# Mutating a minibinder against a HicB family antitoxin

Our target was a type II toxin-antitoxin system HicB family antitoxin from Lentzea.

Target sequence: MSAAVHFESYSEGRANLKTLLDAAEQGRVATLRRDRHTAVVVDSDRMRHFLSSVVPSHASVVPENGGWSVFIPGLPVSADGNSFDEAITEMIDALREYAEDWQARLRDAPNHRENWGIVALIVLSTDEQLQAWLVG

Starting minibinder, 63 residues: MSDAEILRAIIRMLIKEIIELIGSMSDDDDEDFKKKAKRIKRLIKRVIFAIKELAKEEEEEEQ

This is the structural model for those sequences.
Amino acid sequence: MSAAVHFESYSEGRANLKTLLDAAEQGRVATLRRDRHTAVVVDSDRMRHFLSSVVPSHASVVPENGGWSVFIPGLPVSADGNSFDEAITEMIDALREYAEDWQARLRDAPNHRENWGIVALIVLSTDEQLQAWLVG
Amino acid sequence: MSDAEILRAIIRMLIKEIIELIGSMSDDDDEDFKKKAKRIKRLIKRVIFAIKELAKEEEEEEQ
């Protein structure tokens, strides 16, 4: 019936961490309850792949003033560079900085609170994966 | 806490970090100075983004 793994308390989850991690690696639903909240343990590659398919960047990369500008409409994240590759590299740096700021202090702001998906994608991605996400 | 109050708090925090970065730049080598300048530029963009949203919130409340 259900192949899901669930532990009802912090103590049970801690004692059975290997079981939670193994279940997640196998693609099974793995959950842990602590107090009033239930957490999900998900394999990072599976989560990143899902997020990349449902959270498009909508990035614009345009020539500007003899160089290149990169921006994502609706986000306060932009970069520029003298070449296309430089602009993308600077944008990846800006995205990682944004993801850190979001987690630390922006996540409750009205124009940021819906951005968990983009932030999670940034955190879970390599620089090469982010480059593909921006241009693809 | 209202959305406007949240936005004002964020603006204050971002400006405080900008001021602290400026105050620490005089002792840096070239690479640390460049990193702080880049951070400040990005923080200014975030302040502007928050101010724009705050202006929209206040305008909607008046209507």

Every structure and outcome here was computed, and none was confirmed by experiment.

## Glu17 to Asp

The first design changed Glu17 to Asp in the binder's first helix, and predicted affinity decreased. Both acids formed a salt bridge with the target's Arg105, so that pairing did not explain the loss. Other contacts shifted, and binder Asp3 lost its bridge to target Arg113. The starting sequence remained our reference, the best design so far.

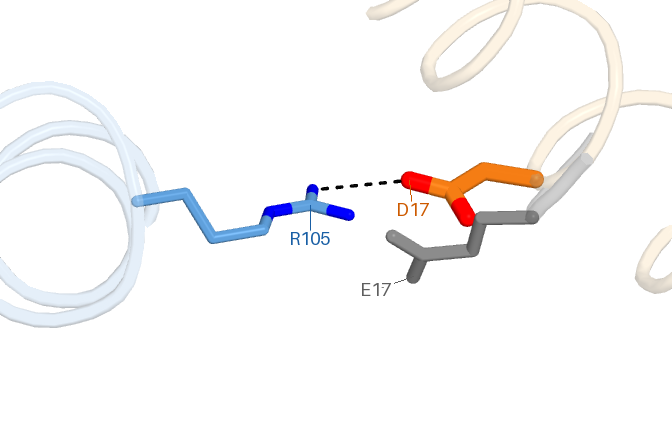
Glu17 to Asp beside target Arg105, with the old side chain in gray, the new one in orange and the target residue in blue. In every panel, a dashed line is a polar contact in that particular model; the text goes by what most predictions agree on, which may be fewer bonds.

## Leu14 to Tyr

One turn back along the helix, Leu14 to Tyr was predicted to strengthen binding. Leucine had only grazed the target's Arg105, whereas tyrosine lay against both Arg105 and Leu106. Binder Ile10 also gained contact with that target leucine. The larger ring may have helped this stretch of helix settle, and the design became the reference.

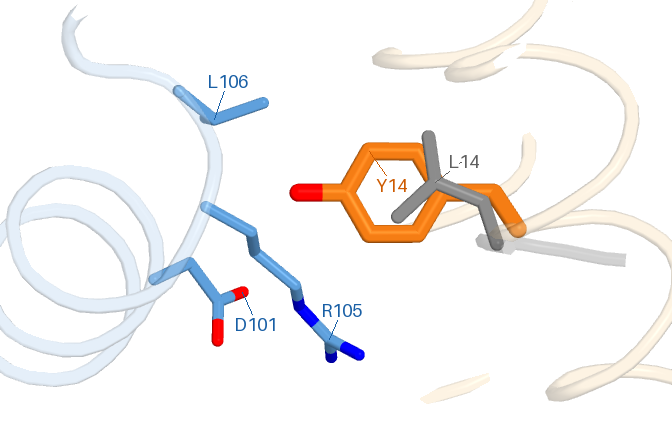
Leu14 to Tyr, with target Asp101, Arg105 and Leu106.

## Lys45 to Leu

In the binder's second helix, Lys45 to Leu made the modelled interaction stronger. Lysine had formed a hydrogen bond with target Ser78; leucine gave that up and rested against Pro76 and Val77. Covering this nonpolar patch was probably worth more than the polar contact. Leu45 joined Tyr14 in the reference.

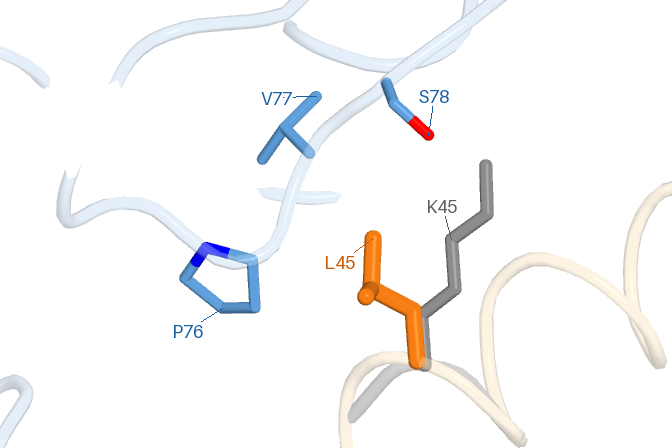
Lys45 to Leu, with target Pro76, Val77 and Ser78.

## Asp32 to Glu

Asp32 to Glu, also in the second helix, left predicted affinity about the same. Neither side chain had a lasting contact with the target, and the charge was preserved, so there was little reason to expect a difference. The mutation was not kept.

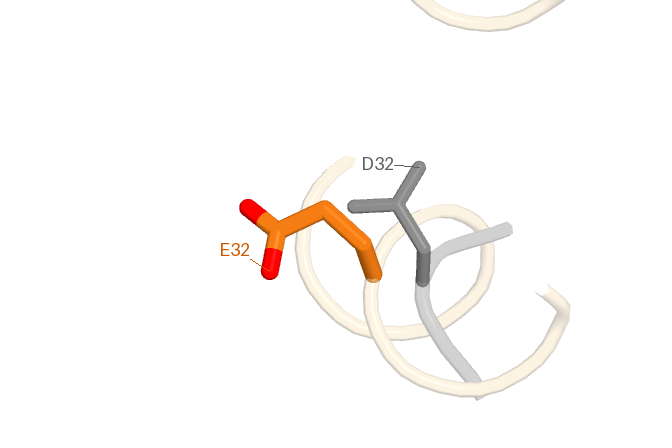
Asp32 to Glu, with no target residue near enough to show.

## Arg12 to Ala

Back in the first helix, Arg12 to Ala made no appreciable difference to predicted binding. Neither residue engaged the target consistently, which presumably explained why a long, charged side chain could be spared. The reference retained arginine.

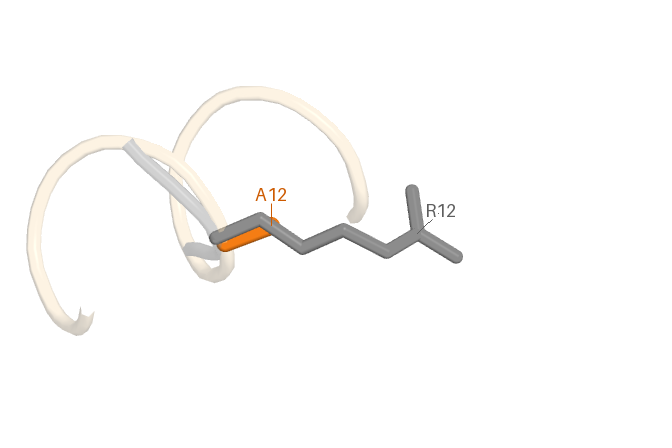
Arg12 to Ala, with no target residue within drawing distance.

## Met13 to Phe

Next door, Met13 to Phe gave a comparable predicted binder and was not carried forward. The ring leaned on target Arg105, as methionine had. Around it, binder Ile6 gained target Asp108, while binder Ile10 left target Ala109 and binder Glu17 lost its bridge to Arg105, all with little net effect.

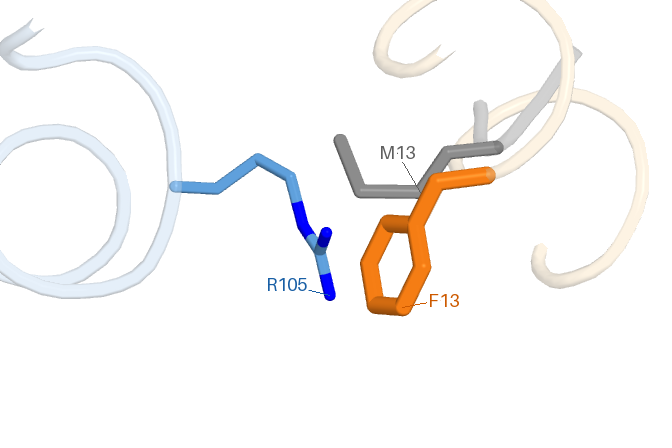
Met13 to Phe beside target Arg105.

## Glu17 to Asp, alongside Tyr14 and Leu45

Glu17 to Asp came up again on the updated reference, and it was predicted to destabilize the complex. The salt bridge to target Arg105 survived, but binder Tyr14 lost contact with that arginine. Aspartate is one methylene shorter, so perhaps it could hold the bridge only in a geometry less suited to its neighbors. Glutamate stayed.

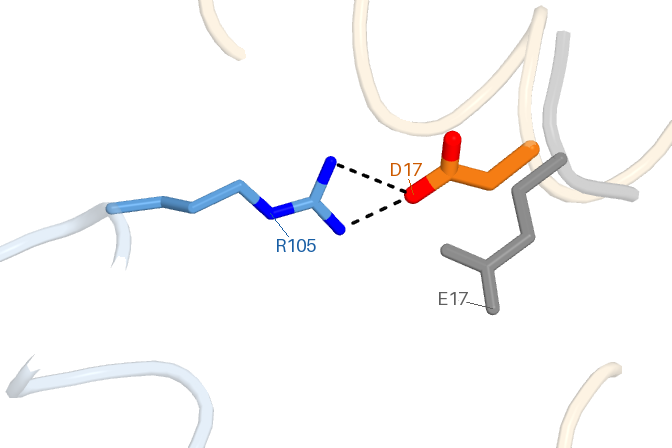
Glu17 to Asp in the updated binder, beside target Arg105.

## Glu17 to Gln

With Glu17 to Gln, the modelled interaction got weaker. Glutamine kept the length but dropped the charge, and the salt bridge to target Arg105 faded to a glancing contact. A new hydrogen bond from binder Tyr14 to target Asp101 did not compensate. Taken with aspartate, this suggested that both reach and charge mattered, and the reference kept Glu17.

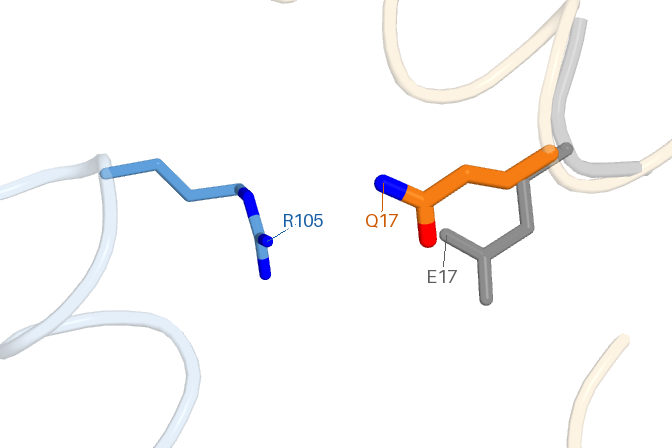
Glu17 to Gln beside target Arg105.

## Asp3 to Phe

Near the binder's N-terminus, Asp3 to Phe decreased predicted affinity sharply. Aspartate had touched target Pro110 and formed a salt bridge with Arg113. Phenylalanine met Pro110 and Asn111 but could not replace the charge pairing, and binder Ile6, Tyr14 and Phe49 lost contacts too. The bulky ring apparently disturbed the fit well beyond its own site, and it was discarded.

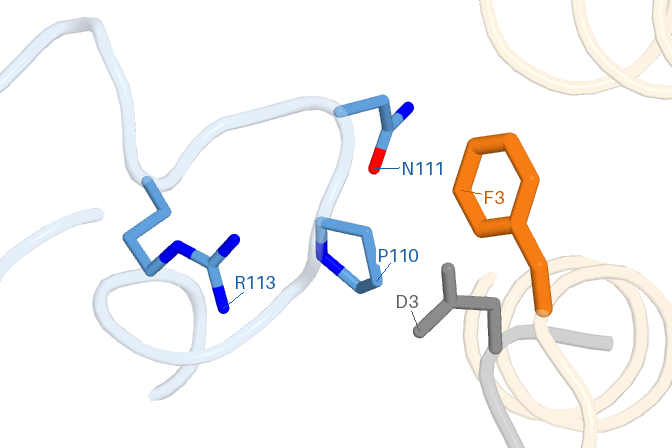
Asp3 to Phe, with target Pro110, Asn111 and Arg113.

## Arg39 to Glu

Arg39 to Glu, a charge reversal in the second helix, was predicted to weaken binding. Arginine had bridged to the target's Glu97 and Asp101, despite sitting near its positive Arg105. Glutamate made no lasting contact, and binder Arg42 lost its bridges to target Glu90 and Glu97. This acidic helix of the target likely repelled another acid. Arg39 remained.

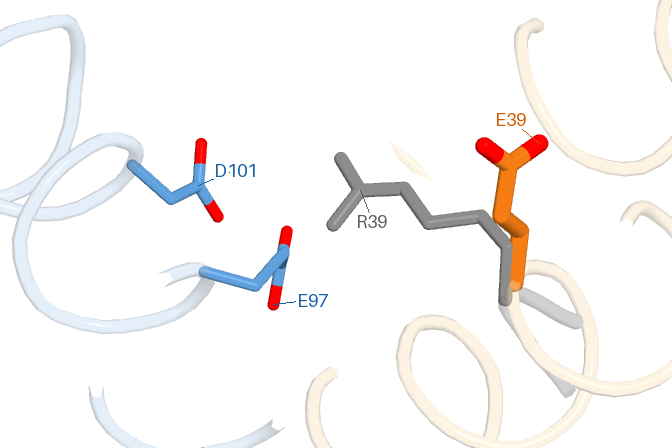
Arg39 to Glu, with target Glu97 and Asp101.

## Met13 to Glu

The modelled interaction was essentially unchanged by Met13 to Glu. You might expect an acid to pair with target Arg105, where methionine had rested, but glutamate only brushed it. Binder Ile6 picked up target Asp108 without evident benefit, and the reference stood.

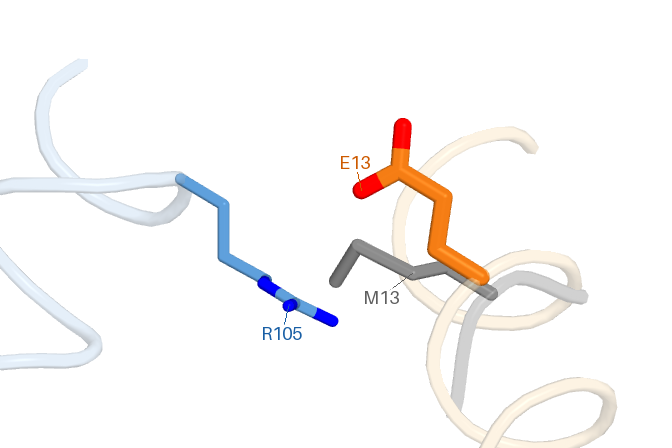
Met13 to Glu beside target Arg105.

## Phe49 to Leu

Phe49 to Leu, in the second helix, produced a poorer predicted binder. Phenylalanine had spanned the target loops carrying Gly74 and Pro76 and carrying Asn111 and His112, with a backbone hydrogen bond to Asn111. Leucine retained only Pro76. It seemed that the site needed the breadth of the ring as well as hydrophobicity, and Phe49 was kept.

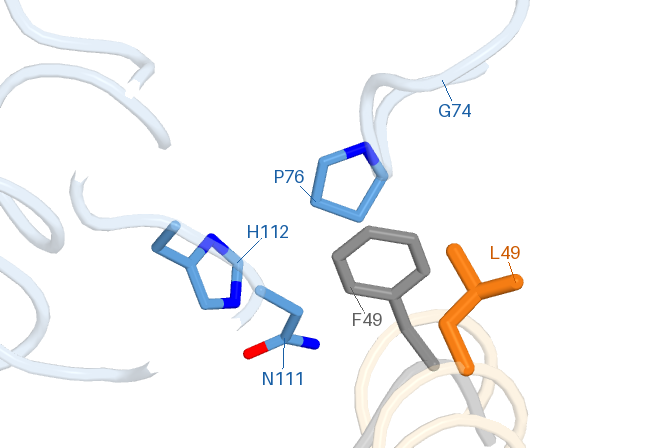
Phe49 to Leu, with target Gly74, Pro76, Asn111 and His112.

## Leu45 to Arg

Predicted affinity decreased with Leu45 to Arg. Arginine stayed against target Pro76 and, like the original lysine, formed a hydrogen bond with Ser78, but it lost Val77. Once again, the polar contact appeared to be a poor trade for leucine's nonpolar fit, and the reference did not change.

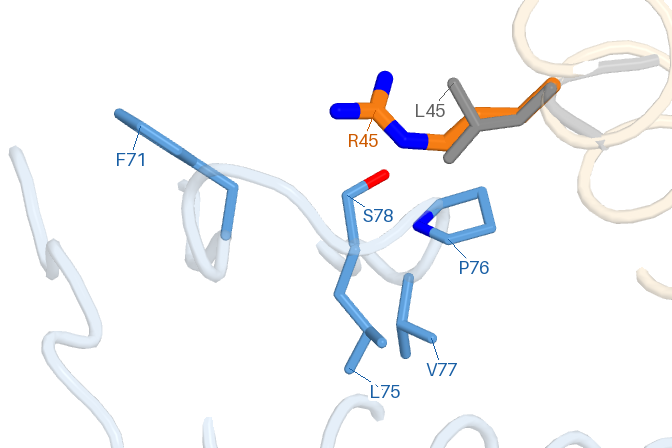
Leu45 to Arg, with target Phe71, Leu75, Pro76, Val77 and Ser78.

## Tyr14 to Ala

Tyr14 to Ala left predicted binding about where it was. Alanine gave up the ring's contacts with target Arg105 and Leu106, while, among other shifts, binder Arg46 reached Leu106. That may have compensated, but the contacts did not fully explain why tyrosine had helped earlier and was dispensable now. The reference kept Tyr14.

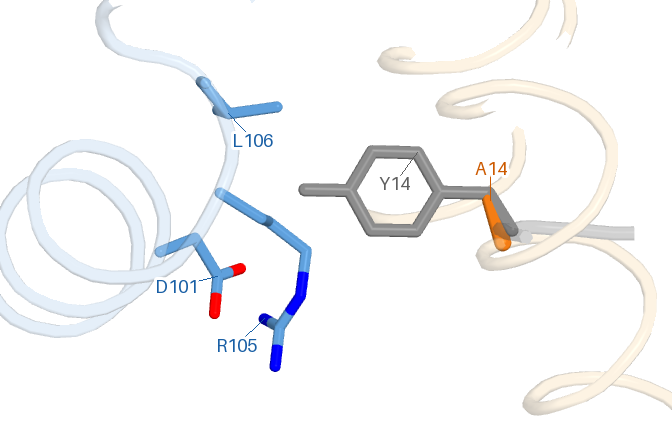
Tyr14 to Ala, with target Asp101, Arg105 and Leu106.

## Leu45 to Val

Leu45 to Val was predicted to destabilize the complex severely. Valine touched target Pro76 but no longer Val77, and over on the binder's first helix, Ile6, Ile10 and Tyr14 all lost contacts. Valine is shorter than leucine and branches next to the backbone, and either feature could have altered how the binder sat. Leucine stayed.

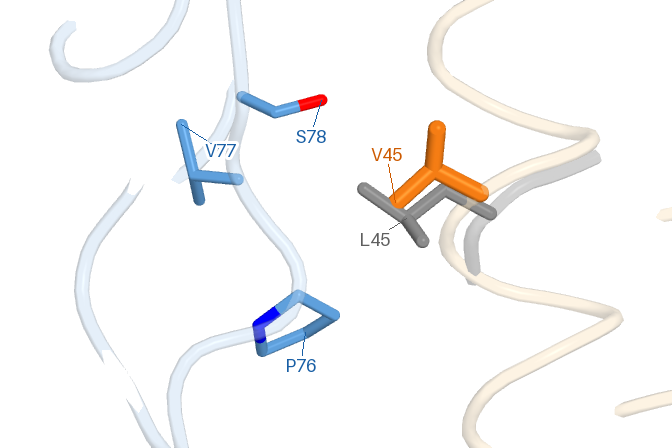
Leu45 to Val, with target Pro76, Val77 and Ser78.

## Glu53 to Asp

Further along the second helix, Glu53 to Asp made the modelled interaction weaker. Aspartate preserved glutamate's contact with target Asn111 and even added a hydrogen bond, yet binder Ile6, Ile10 and Tyr14 lost contacts. One reading is that accommodating the shorter acid came at the first helix's expense. The mutation was dropped.

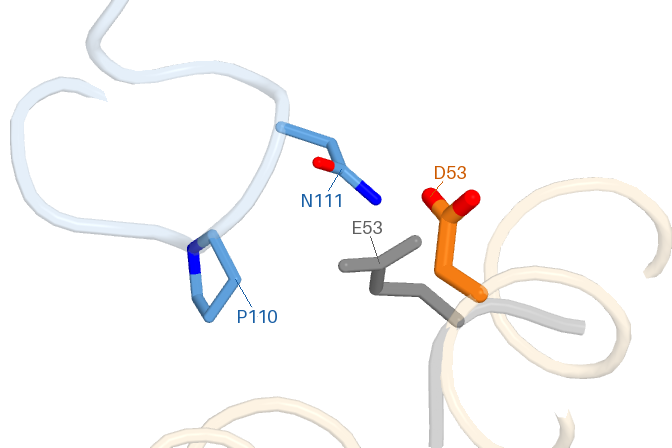
Glu53 to Asp, with target Pro110 and Asn111.

## Met13 to Lys

Met13 to Lys had little effect on predicted affinity and was not adopted. Lysine only skimmed target Arg105, methionine's partner, and binder Glu17 lost its bridge to that arginine. Aromatic, acidic and basic replacements had now all fared alike, suggesting that position 13 contributed little.

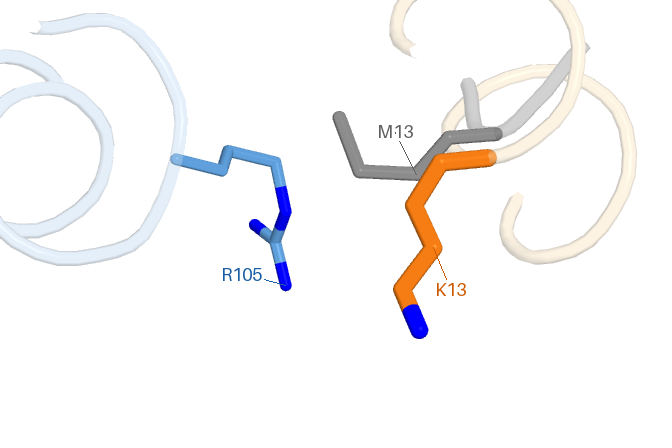
Met13 to Lys beside target Arg105.

## Leu45 to Ile

Leu45 to Ile gave a far poorer predicted binder. Like valine, isoleucine kept target Pro76 and lost Val77, and binder Ile6, Ile10 and Tyr14 again lost contacts. Because isoleucine matches leucine in size, this pointed to shape: branching next to the backbone probably fitted the site badly, and it also tends to be less favorable in helices. The reference held on to Leu45.

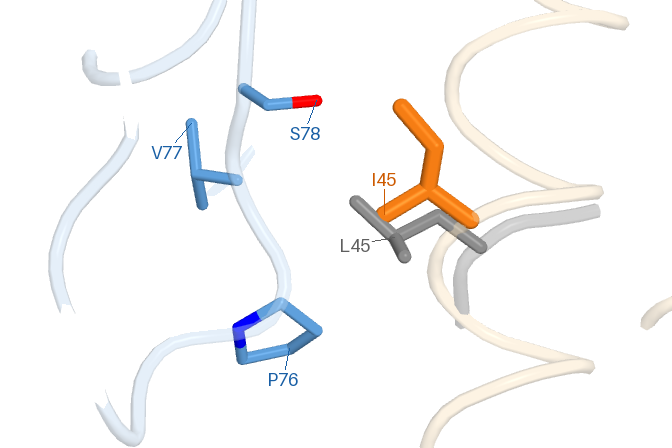
Leu45 to Ile, with target Pro76, Val77 and Ser78.

## Arg46 to Leu

At the neighboring position, Arg46 to Leu was predicted to stabilize the complex. Arginine had lain against target Pro76 and Tyr98 while forming salt bridges with Glu97 and Asp101. Leucine kept only Pro76 and Tyr98, and binder Tyr14 gained a hydrogen bond to target Asp101. A compact nonpolar residue plausibly suited those rings better, especially with binder Arg39 still pairing with the acids. This design became the reference.

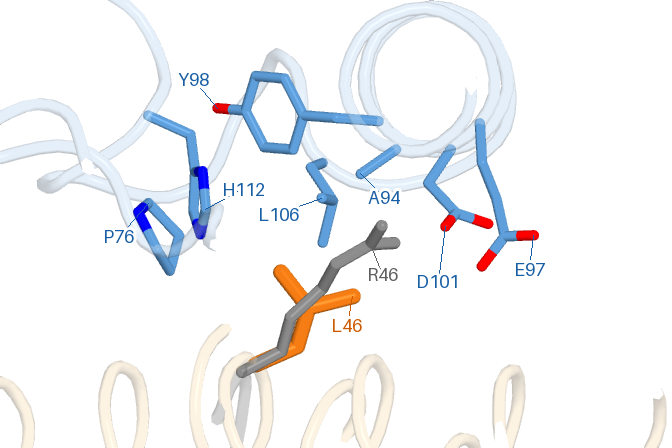
Arg46 to Leu, with target residues including Pro76, Glu97, Tyr98 and Asp101.

## Leu14 to Tyr, Lys45 to Leu and Arg46 to Leu together

The best design carried these three mutations and was a far better predicted binder than the start, with a confidently modelled interface.

Final sequence: MSDAEILRAIIRMYIKEIIELIGSMSDDDDEDFKKKAKRIKRLILLVIFAIKELAKEEEEEEQ

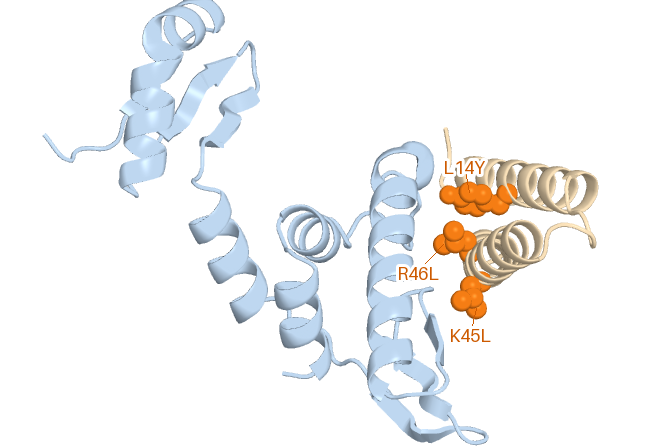
The final complex, with the target in pale blue, the binder in pale orange and the mutated side chains as orange spheres.

So what did this target want? The predictions favored nonpolar residues on the binder's second helix around target Pro76: leucine at 45 and 46, and the broad ring of Phe49. Leucine outdid everything else tried at 45, although it was not among the final model's steady contacts.

Around that patch, they favored complementary charges, with binder Asp3 facing target Arg113 and binder Arg39 facing target Glu97 and Asp101. Glutamate was preferred at binder positions 17 and 53, even though some designs lost the Glu17 bridge without cost. Binder Lys38, Lys41 and Arg42 also paired with target acids, and binder Ile6, Leu7 and Ile10 lined the target from Leu106 to Pro110, but none of these was mutated. Tyr14 helped when introduced but later appeared replaceable, and positions 12, 13 and 32 tolerated the mutations tried.

Above all, the predictions argued against valine or isoleucine at 45 and phenylalanine at 3. They also disfavored a positive charge at 45, an acid at 39, leucine at 49, a neutral amide at 17, and shorter acids at 17 or 53.